The target is 3-phosphoglycerate dehydrogenase from unclassified Candidatus Bathyarchaeota.

Target sequence, possibly a single domain: MRVLVCDPVKNVGIEMLREAGFEVDVRPEITPDQLSRVIRNYDVLIVRSRTKVTRQLIERAERLKVIGRAGVGLDNIDVEAAEKRGITVLNTPEAPADSTAELTIGLILALARKIPSADKSMKEGRWL

Starting nanobody, numbered sequentially along the chain: QVQLVETGGGLVQPGGSLKLSCAASGSTFNILSMGWYRQAPGKQRELVATMLIDGSIISEDSVKGRFTISRDNAKNTVYLQMNSLKPEDTAVYYCNAIQLLRRSLNYWGQGTQVTVSS

The predicted pose of the binder on its target:
């Protein structure tokens, strides 16, 4: 699975994803135009408050399965658009930034581990 | 919907111990995490400790070694054992659960007061 991290996240969070076998691209300065051109190549998008995940962006996503919001606020994400396309939106309760990012990534990893190991070799979309 | 009920709060002396319980009821399928946050007067609510569905634990550094989170899956209950309590641990402790439906949903208990005072 390929992960795009659009906002600054501590290296420990990135390493957790890579150790779990995810291909992780970290682009904390990605512009909206750059994001719209590459989003079709990613399965997971991780954002904080800076990156806007608009309906238009979601409509360009071809593989996206999860949007992880490291924080409680969802104002930067068109949740209705995501849900209509079957994209899971994960946010976390308000907490210090380090804890929020760690929890967001922990939830993504916990979901991946709960799905049978054959999911990597058989079918995507069977998260639960 | 998920309802969360905390018990176990109270007044203790510094160095004392308390054990908090949080029982989840209602539609408790697909709970991804259950855990504890706390909020002291005039401060931002902060994560204390939470346990994820895979058994992994995330906790605040200031409570590591003093607080232990555990669960009883048969009872849909999470516990927080608090040892070596300090005055700065004084806060309202809230149970939180994250449930995954079409998106993640957060549920909160009403909170239980923990006061550490001589």
């Amino acid at each position: 699975m390929r992960v795009l991290v659009c906002d600054p996240v501590k290296n420990v969070g990135i390493e957790m994803l890579r150790e779990a076998g995810f291909e992780v691209d970290v682009r904390p300065e990605i512009t909206p135009d750059q994001l719209s051109r590459v989003i079709r190549n990613y399965d997971v998008l991780i954002v904080r408050s800076r990156t806007k995940v608009t309906r238009q962006l979601i409509e360009r996503a071809e593989r996206l399965k999860v949007i992880g919001r490291a924080g409680v606020g969802l104002d930067n994400i068109d949740v209705e658009a995501a849900e209509k396309r079957g994209i899971t939106v994960l946010n976390t309760p308000e907490a210090p930034a380090d804890s929020t990012a760690e929890l967001t990534i922990g939830l993504i990893l916990a979901l991946a581990r709960k799905i049978p190991s054959a999911d990597k070799s058989m079918k995507e979309g069977r998260w639960l | 919907q998920v309802q969360l009920v905390e018990t176990g709060g109270g007044l203790v002396q510094p160095g004392g111990s308390l054990k908090l319980s949080c029982a989840a009821s209602g539609s408790t399928f697909n709970i991804l995490s259950m855990g504890w946050y706390r909020q002291a007067p005039g401060k931002q609510r902060e994560l204390v400790a939470t346990m994820l569905i895979d058994g992994s634990i995330i906790s605040e550094d200031s409570v590591k070694g003093r607080f232990t989170i555990s669960r009883d899956n048969a009872k849909n209950t999470v516990y927080l054992q608090m040892n070596s309590l300090k005055p700065e641990d004084t806060a309202v402790y809230y149970c939180n659960a994250i449930q995954l439906l079409r998106r993640s949903l957060n549920y909160w208990g009403q909170g239980t007061q923990v006061t550490v005072s001589s």

All structures and outcomes here are computed predictions, and none has been tested by experiment.

For L52F, predicted binding to the target is higher. The binder's Leu52, in CDR2, rests against Gly106 and Ala110 on a target helix. Phenylalanine keeps that footing and also reaches the target's Leu103 and Leu107. Glycine and alanine leave a low spot on a helix surface, and a broad ring probably covers it and the flanking leucines better. This candidate becomes the best design so far.

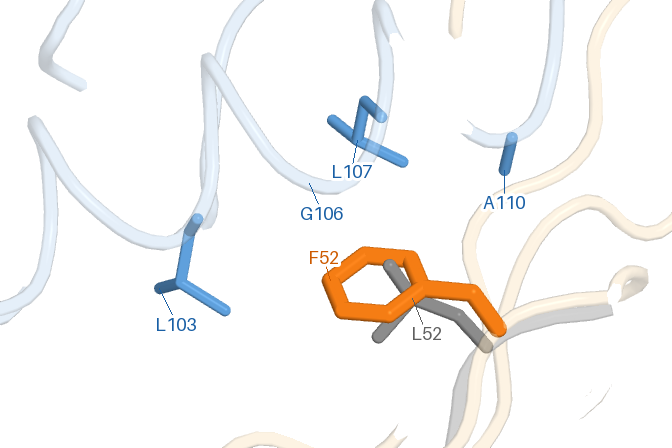
L52F beside target Leu103, Gly106, Leu107 and Ala110, with the old side chain gray, the new one orange and target residues blue. Each close-up shows one of several predicted models, with close polar atoms joined by dashes; a bond that most other predictions lack is treated as absent in the text.

M51F/L105E/N106I against the best design so far: the predicted advantage goes to the candidate. In CDR3, the binder's Asn106 touches only the target's Pro93, whereas isoleucine lies along Asn91, Thr92 and Pro93. Binder positions 51 and 105 make no lasting contact before or after. Wider nonpolar coverage of this target loop is a plausible explanation, though the swaps are not separated. All three are carried forward.

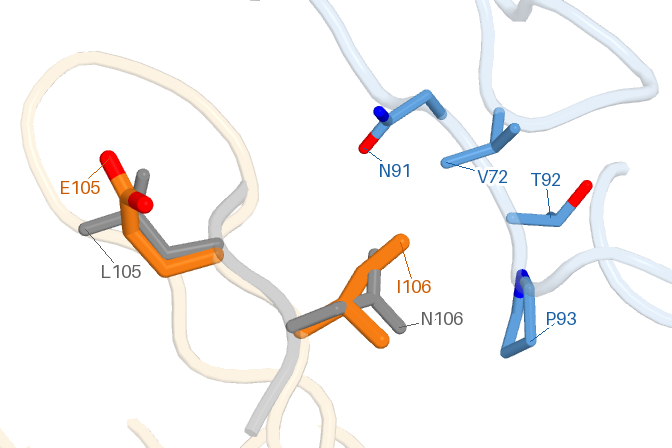
N106I and L105E, with target Val72, Asn91, Thr92 and Pro93.

In this binder, F52L/I98F/I106K is predicted to reduce binding sharply. The candidate cannot be placed reliably on the target, so only the old contacts offer clues. It gives up the ring at position 52, enlarges the binder's Ile98 where it meets the target's Pro93 and Leu107, and puts a charge where Ile106 lies along the loop. Any of these could be costly.

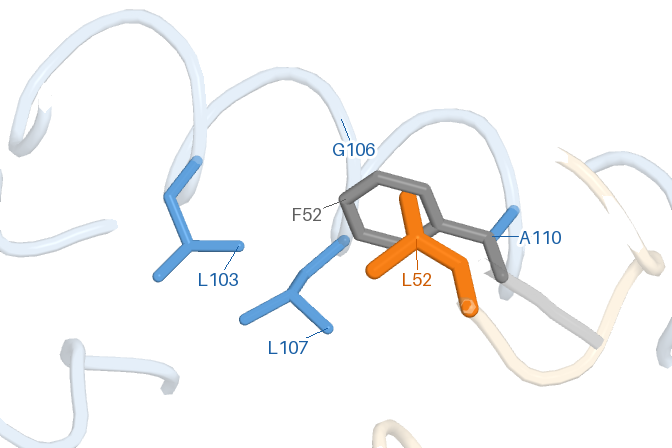
F52L, with target Leu103, Gly106, Leu107 and Ala110.

Once F29L/F52W/R103Y is made, the binder is expected to grip the target far more loosely than the best design so far does. No trustworthy arrangement emerges. The binder's Phe29, in CDR1, only brushes the target's Gly125 and Arg126, but its Arg103 forms a salt bridge with the target's Glu83, which tyrosine cannot replace. Tryptophan may also be too bulky for the spot that Phe52 fills.

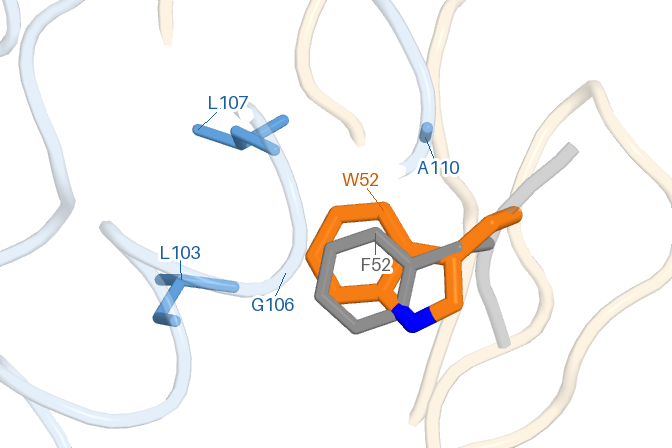
F52W, with target Leu103, Gly106, Leu107 and Ala110.

The I106D swap severely compromises predicted affinity. Where the binder's Ile106 covers the target's Asn91, Thr92 and Pro93, aspartate merely grazes the proline. Because this swap comes alone, the loss belongs to this position. A short, charged side chain prefers water, and it probably makes a poor cover for a loop that offers it no positive partner.

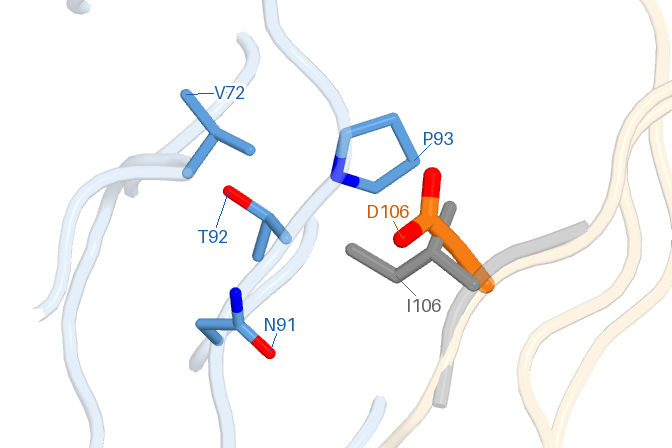
I106D, with target Val72, Asn91, Thr92 and Pro93.

The binder with F52P/N96F/S104N should, by prediction, bind much less avidly than the best design so far. Its position on the target is uncertain. The original Ser104, in CDR3, pairs backbone to backbone with the target's Val89, touches Leu90, and hydrogen bonds to the backbone and side chain of Asn91. Asparagine may not fit so close a setting. Proline also removes the ring at 52, while phenylalanine adds bulk where the binder's Asn96 just skims the target's Pro93.

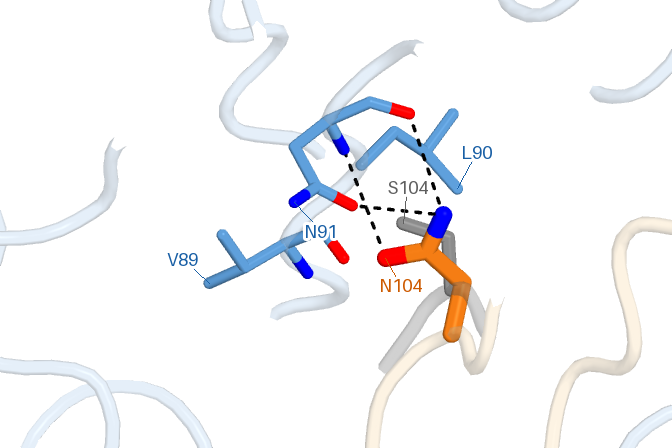
S104N, with target Val89, Leu90 and Asn91.

For F52L/L100Y, computed binding is much lower. Back to leucine, binder position 52 holds only the target's Gly106, and the binder's Leu32, Leu47 and Thr50 also lose their contacts with that helix. Tyr100 adds the target's Leu90 to the Thr88 that Leu100 already touches, but this and a few gains elsewhere do not compensate. The spread of changes suggests that the whole binder shifts.

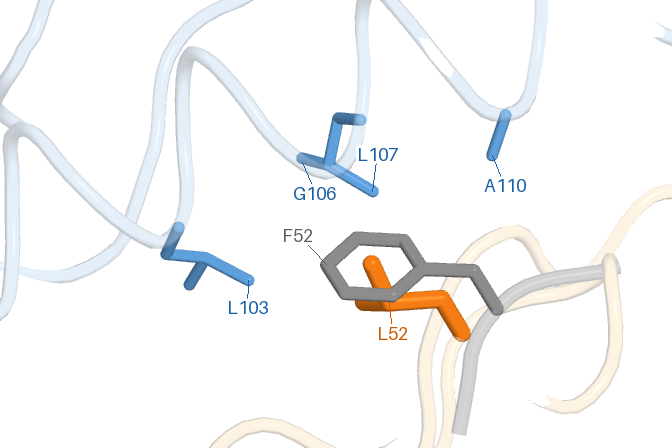
F52L, with target Leu103, Gly106, Leu107 and Ala110.

L32I/T50I/S104R against the best design so far: a large predicted advantage to the existing design. The candidate yields no dependable complex. Before the swaps, the binder's Leu32 and Thr50 meet the target's Leu107 and Leu103, respectively, and isoleucine changes the shape of both contacts. Putting a long arginine in the hydrogen-bonded niche of Ser104 looks more disruptive, although its share of the loss is unknown.

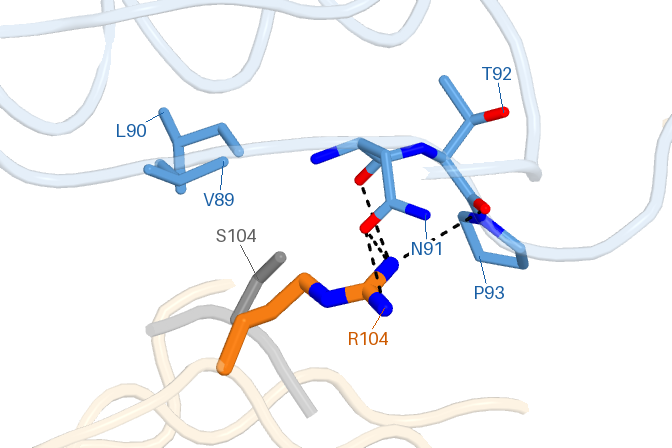
S104R, with target Val89, Leu90, Asn91, Thr92 and Pro93.

In this binder, S56L/L101R boosts predicted binding. Ser56, in CDR2, has no lasting contact, while leucine lightly brushes the target's Met16, Gly106 and Leu109. Binder position 101 stays clear of the target as either leucine or arginine. A little more nonpolar cover beside Phe52 may help, but such faint contacts do not fully explain the gain. Both swaps join the best design so far.

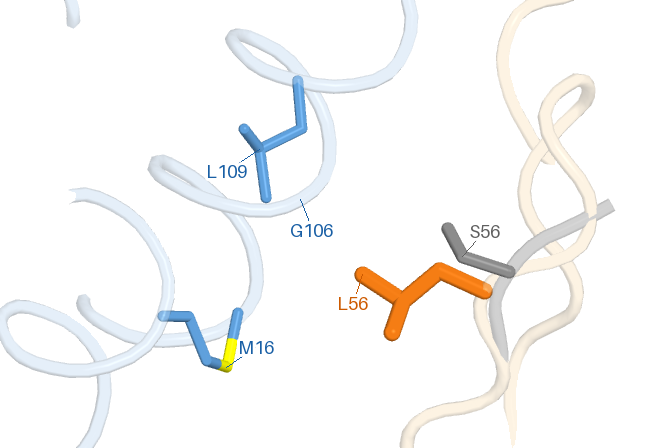
S56L, with target Met16, Gly106 and Leu109.

Once F51M/F52L/I106D is made, the modelled grip is far looser than that of the best design so far. Binder position 51 still does not engage the target. Leu52 lets go of the target's Leu103, and Asp106 keeps Pro93 but loses Asn91 and Thr92. Earlier single swaps favor phenylalanine at 52 and disfavor aspartate at 106, so the result needs no contribution from F51M to make sense.

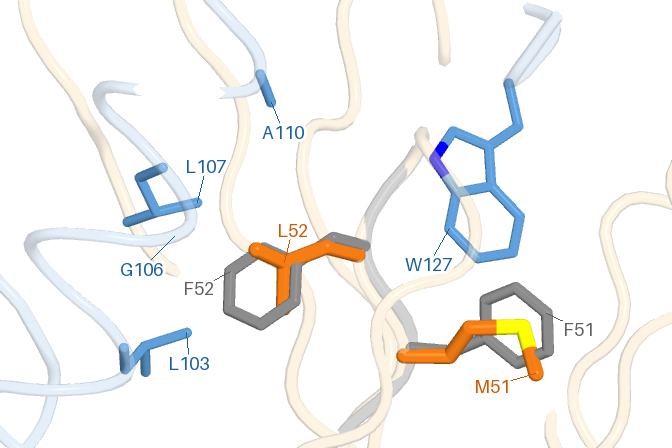
F52L and F51M, with target Leu103, Gly106, Leu107, Ala110 and Trp127.

The F29L/M34Q/S104V combination greatly compromises predicted affinity. No credible placement is found. In the best design so far, the binder's Phe29 touches the target's Gly125 and its Met34 leans on Trp127. Glutamine makes the latter contact more polar, and valine lacks the hydroxyl that lets Ser104 hydrogen bond through its side chain. Serine may be hard to replace, but each of these tests changes other residues too.

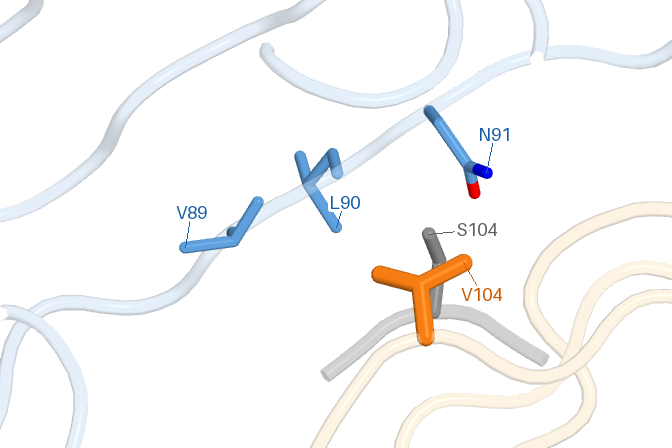
S104V, with the variant laid onto the earlier design's pose beside target Val89, Leu90 and Asn91.

The binder with F52L/I58F/I106N is expected to bind far less avidly than the best design so far. Phe58, in CDR2, keeps the contact that Ile58 makes with the target's Glu102 and adds Met16 and Gly106. However, Leu52 retreats to the target's Gly106 and Asn106 to Pro93, and the binder's Arg102 loses its salt bridge with Glu83. A ring at 58 does not rescue these two reversions.

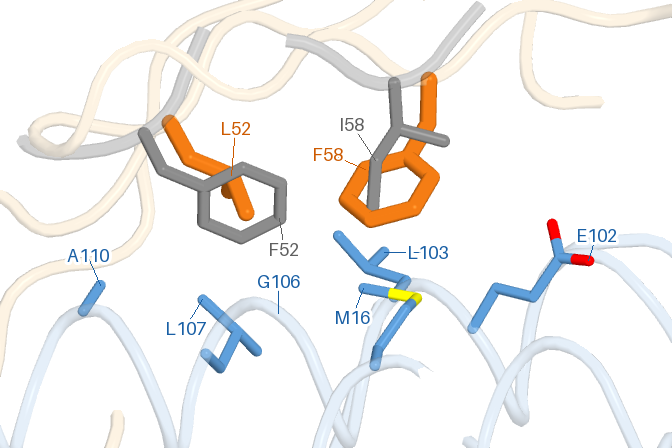
F52L and I58F, with target Met16, Glu102, Leu103, Gly106, Leu107 and Ala110.

For I106L, predicted binding holds about steady. Leucine lies along the target's Asn91, Thr92 and Pro93 just as isoleucine does. Taken with the aspartate result, this suggests that the loop suits a medium-sized nonpolar side chain and cares little where it branches. With no gain, the binder keeps Ile106.

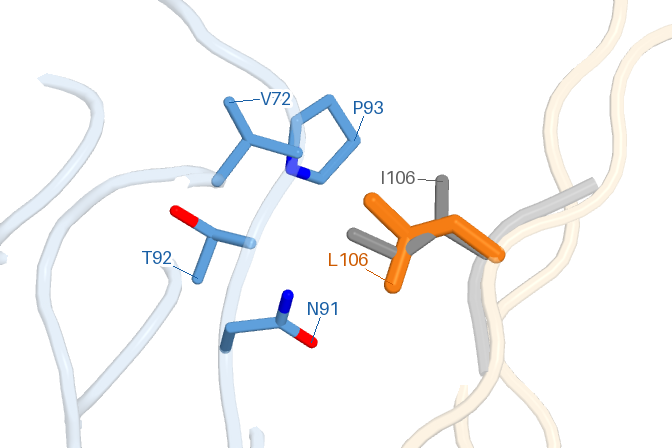
I106L, with target Val72, Asn91, Thr92 and Pro93.

I53V/I58D/I106L against the best design so far: the prediction strongly favors the existing design. Shortening the binder's Ile53 trades the target's Lys114 for Leu128 while keeping Ala110 and Trp127. Asp58 places a negative charge close to the target's Glu102, and Leu106 now touches only Pro93. Since I106L is tolerated alone, suspicion falls on the CDR2 swaps, with charge repulsion the likelier cause.

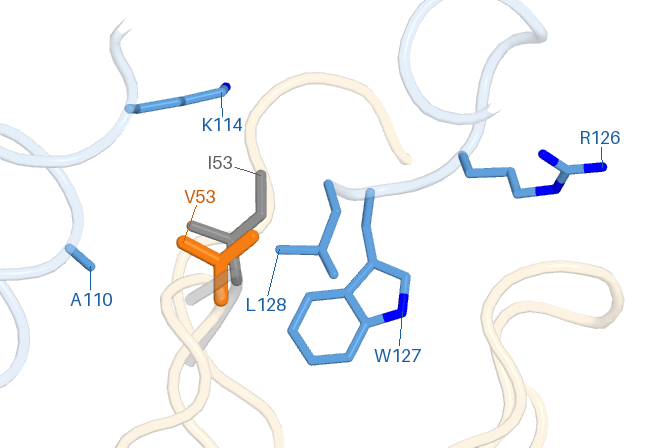
I53V, with target Ala110, Lys114, Arg126, Trp127 and Leu128.

In this binder, F29Y/F52D is predicted to reduce binding drastically. Tyr29 loses the contact that Phe29 has with the target's Gly125. Asp52 only skims the target's Leu107, abandoning Leu103 and Gly106, and the binder's Leu32 and Leu47 lose their contacts with the helix leucines too. A carboxylate is poorly matched to this greasy surface, which probably accounts for much of the loss.

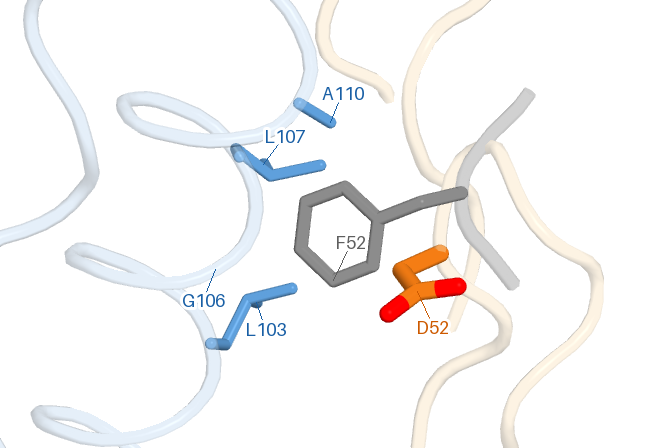
F52D, with target Leu103, Gly106, Leu107 and Ala110.

Once F52L/L56T is made, the binder is expected to grip more loosely than the best design so far does. Leu52 again reaches only the target's Gly106. Thr56 leaves the target's Met16, Gly106 and Leu109 and just brushes Arg113, while the binder's Ile53 and Asp54 lose close contact with the target's Lys114 and Arg113, respectively. Two smaller side chains seem to leave CDR2 less well seated on the helix.

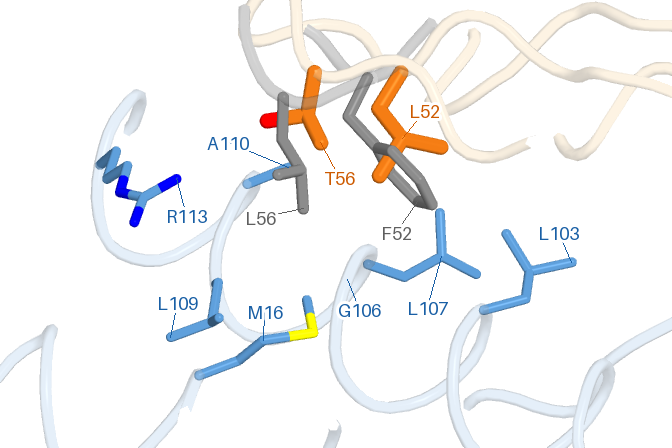
F52L and L56T, with target Met16, Leu103, Gly106, Leu107, Leu109, Ala110 and Arg113.

The T50G/I98M/R103L combination heavily compromises computed affinity. Gly50 loses threonine's faint contact with the target's Leu103, and Met98 keeps Leu107 but trades Pro93 for Leu90. At binder position 103, leucine retains the target's Val79 but loses Val89 and the salt bridge with Glu83. The binder's Ser104 also loses its backbone pairing with Val89, hinting that the arginine helps hold CDR3 against the target's strand, though no candidate tests this alone.

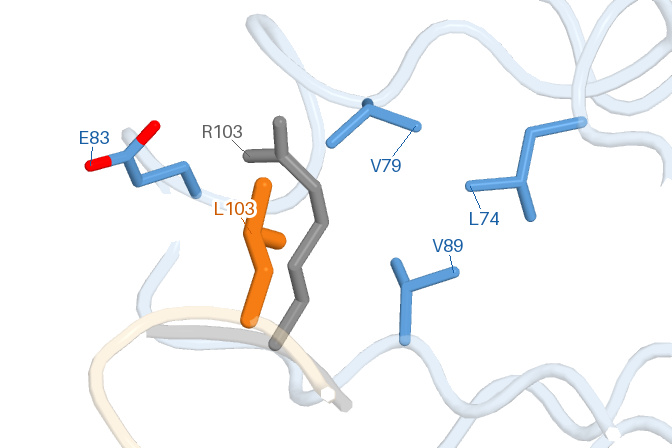
R103L, with target Leu74, Val79, Glu83 and Val89.

The binder with F29M is predicted to bind about as avidly as the best design so far. Methionine gives up the contact between the binder's Phe29 and the target's Gly125 at no evident cost. That contact therefore seems peripheral, which makes position 29 a weaker suspect in the earlier combinations, although they used different residues there. Phe29 stays.

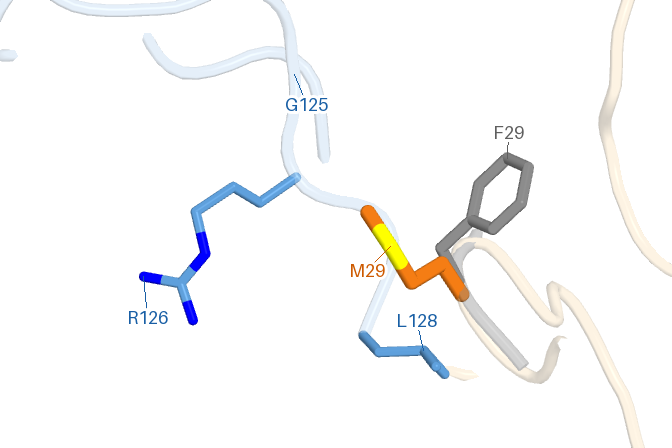
F29M, with target Gly125, Arg126 and Leu128.

The best design overall carries M51F/L52F/S56L/L101R/L105E/N106I. It is predicted to bind far better than the starting nanobody, and its interface is modelled with confidence.

Final sequence: QVQLVETGGGLVQPGGSLKLSCAASGSTFNILSMGWYRQAPGKQRELVATFFIDGLIISEDSVKGRFTISRDNAKNTVYLQMNSLKPEDTAVYYCNAIQLRRRSEIYWGQGTQVTVSS

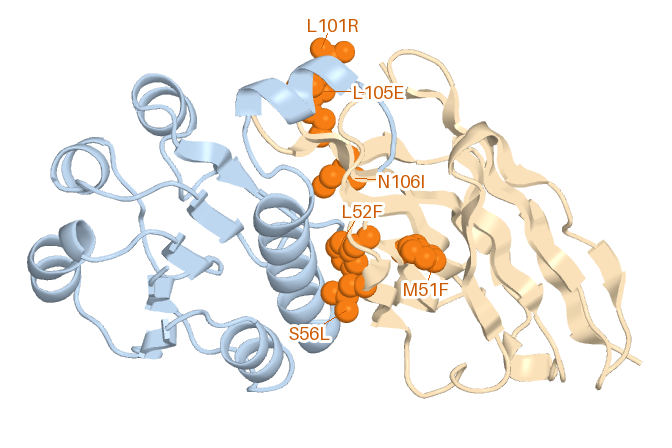
The whole final complex, with the target pale blue, the binder pale orange and side chains that differ from the start as orange spheres.

The predictions favor a binder that covers the nonpolar face of the target helix around Leu103, Gly106 and Leu107. Phenylalanine at binder position 52 is the best-supported choice, helped by Leu32, Leu47 and Ile98. Leucine there is predicted to be weaker, and every candidate with tryptophan, proline or aspartate fares much worse, though always alongside other swaps. Along the target's Asn91 to Pro93 loop, binder position 106 favors isoleucine or leucine, and aspartate is the clearest thing to avoid.

With less certainty, the predictions favor keeping a small, hydrogen-bonding serine at binder position 104 against the target's Val89 and Asn91, and arginine at 103 facing Glu83. The modelled interface also uses salt bridges from the binder's Arg102 to Glu83 and from its Asp54 to Arg113, and the binder's Ile31, Met34 and Ile53 gather around the target's Trp127. Leucine at 56 may add useful cover, and position 29 tolerates methionine. Beyond these choices, the predictions favor keeping negative charge at binder position 58 away from the target's Glu102, and avoiding added contacts that come at the expense of those on the helix, strand and loop.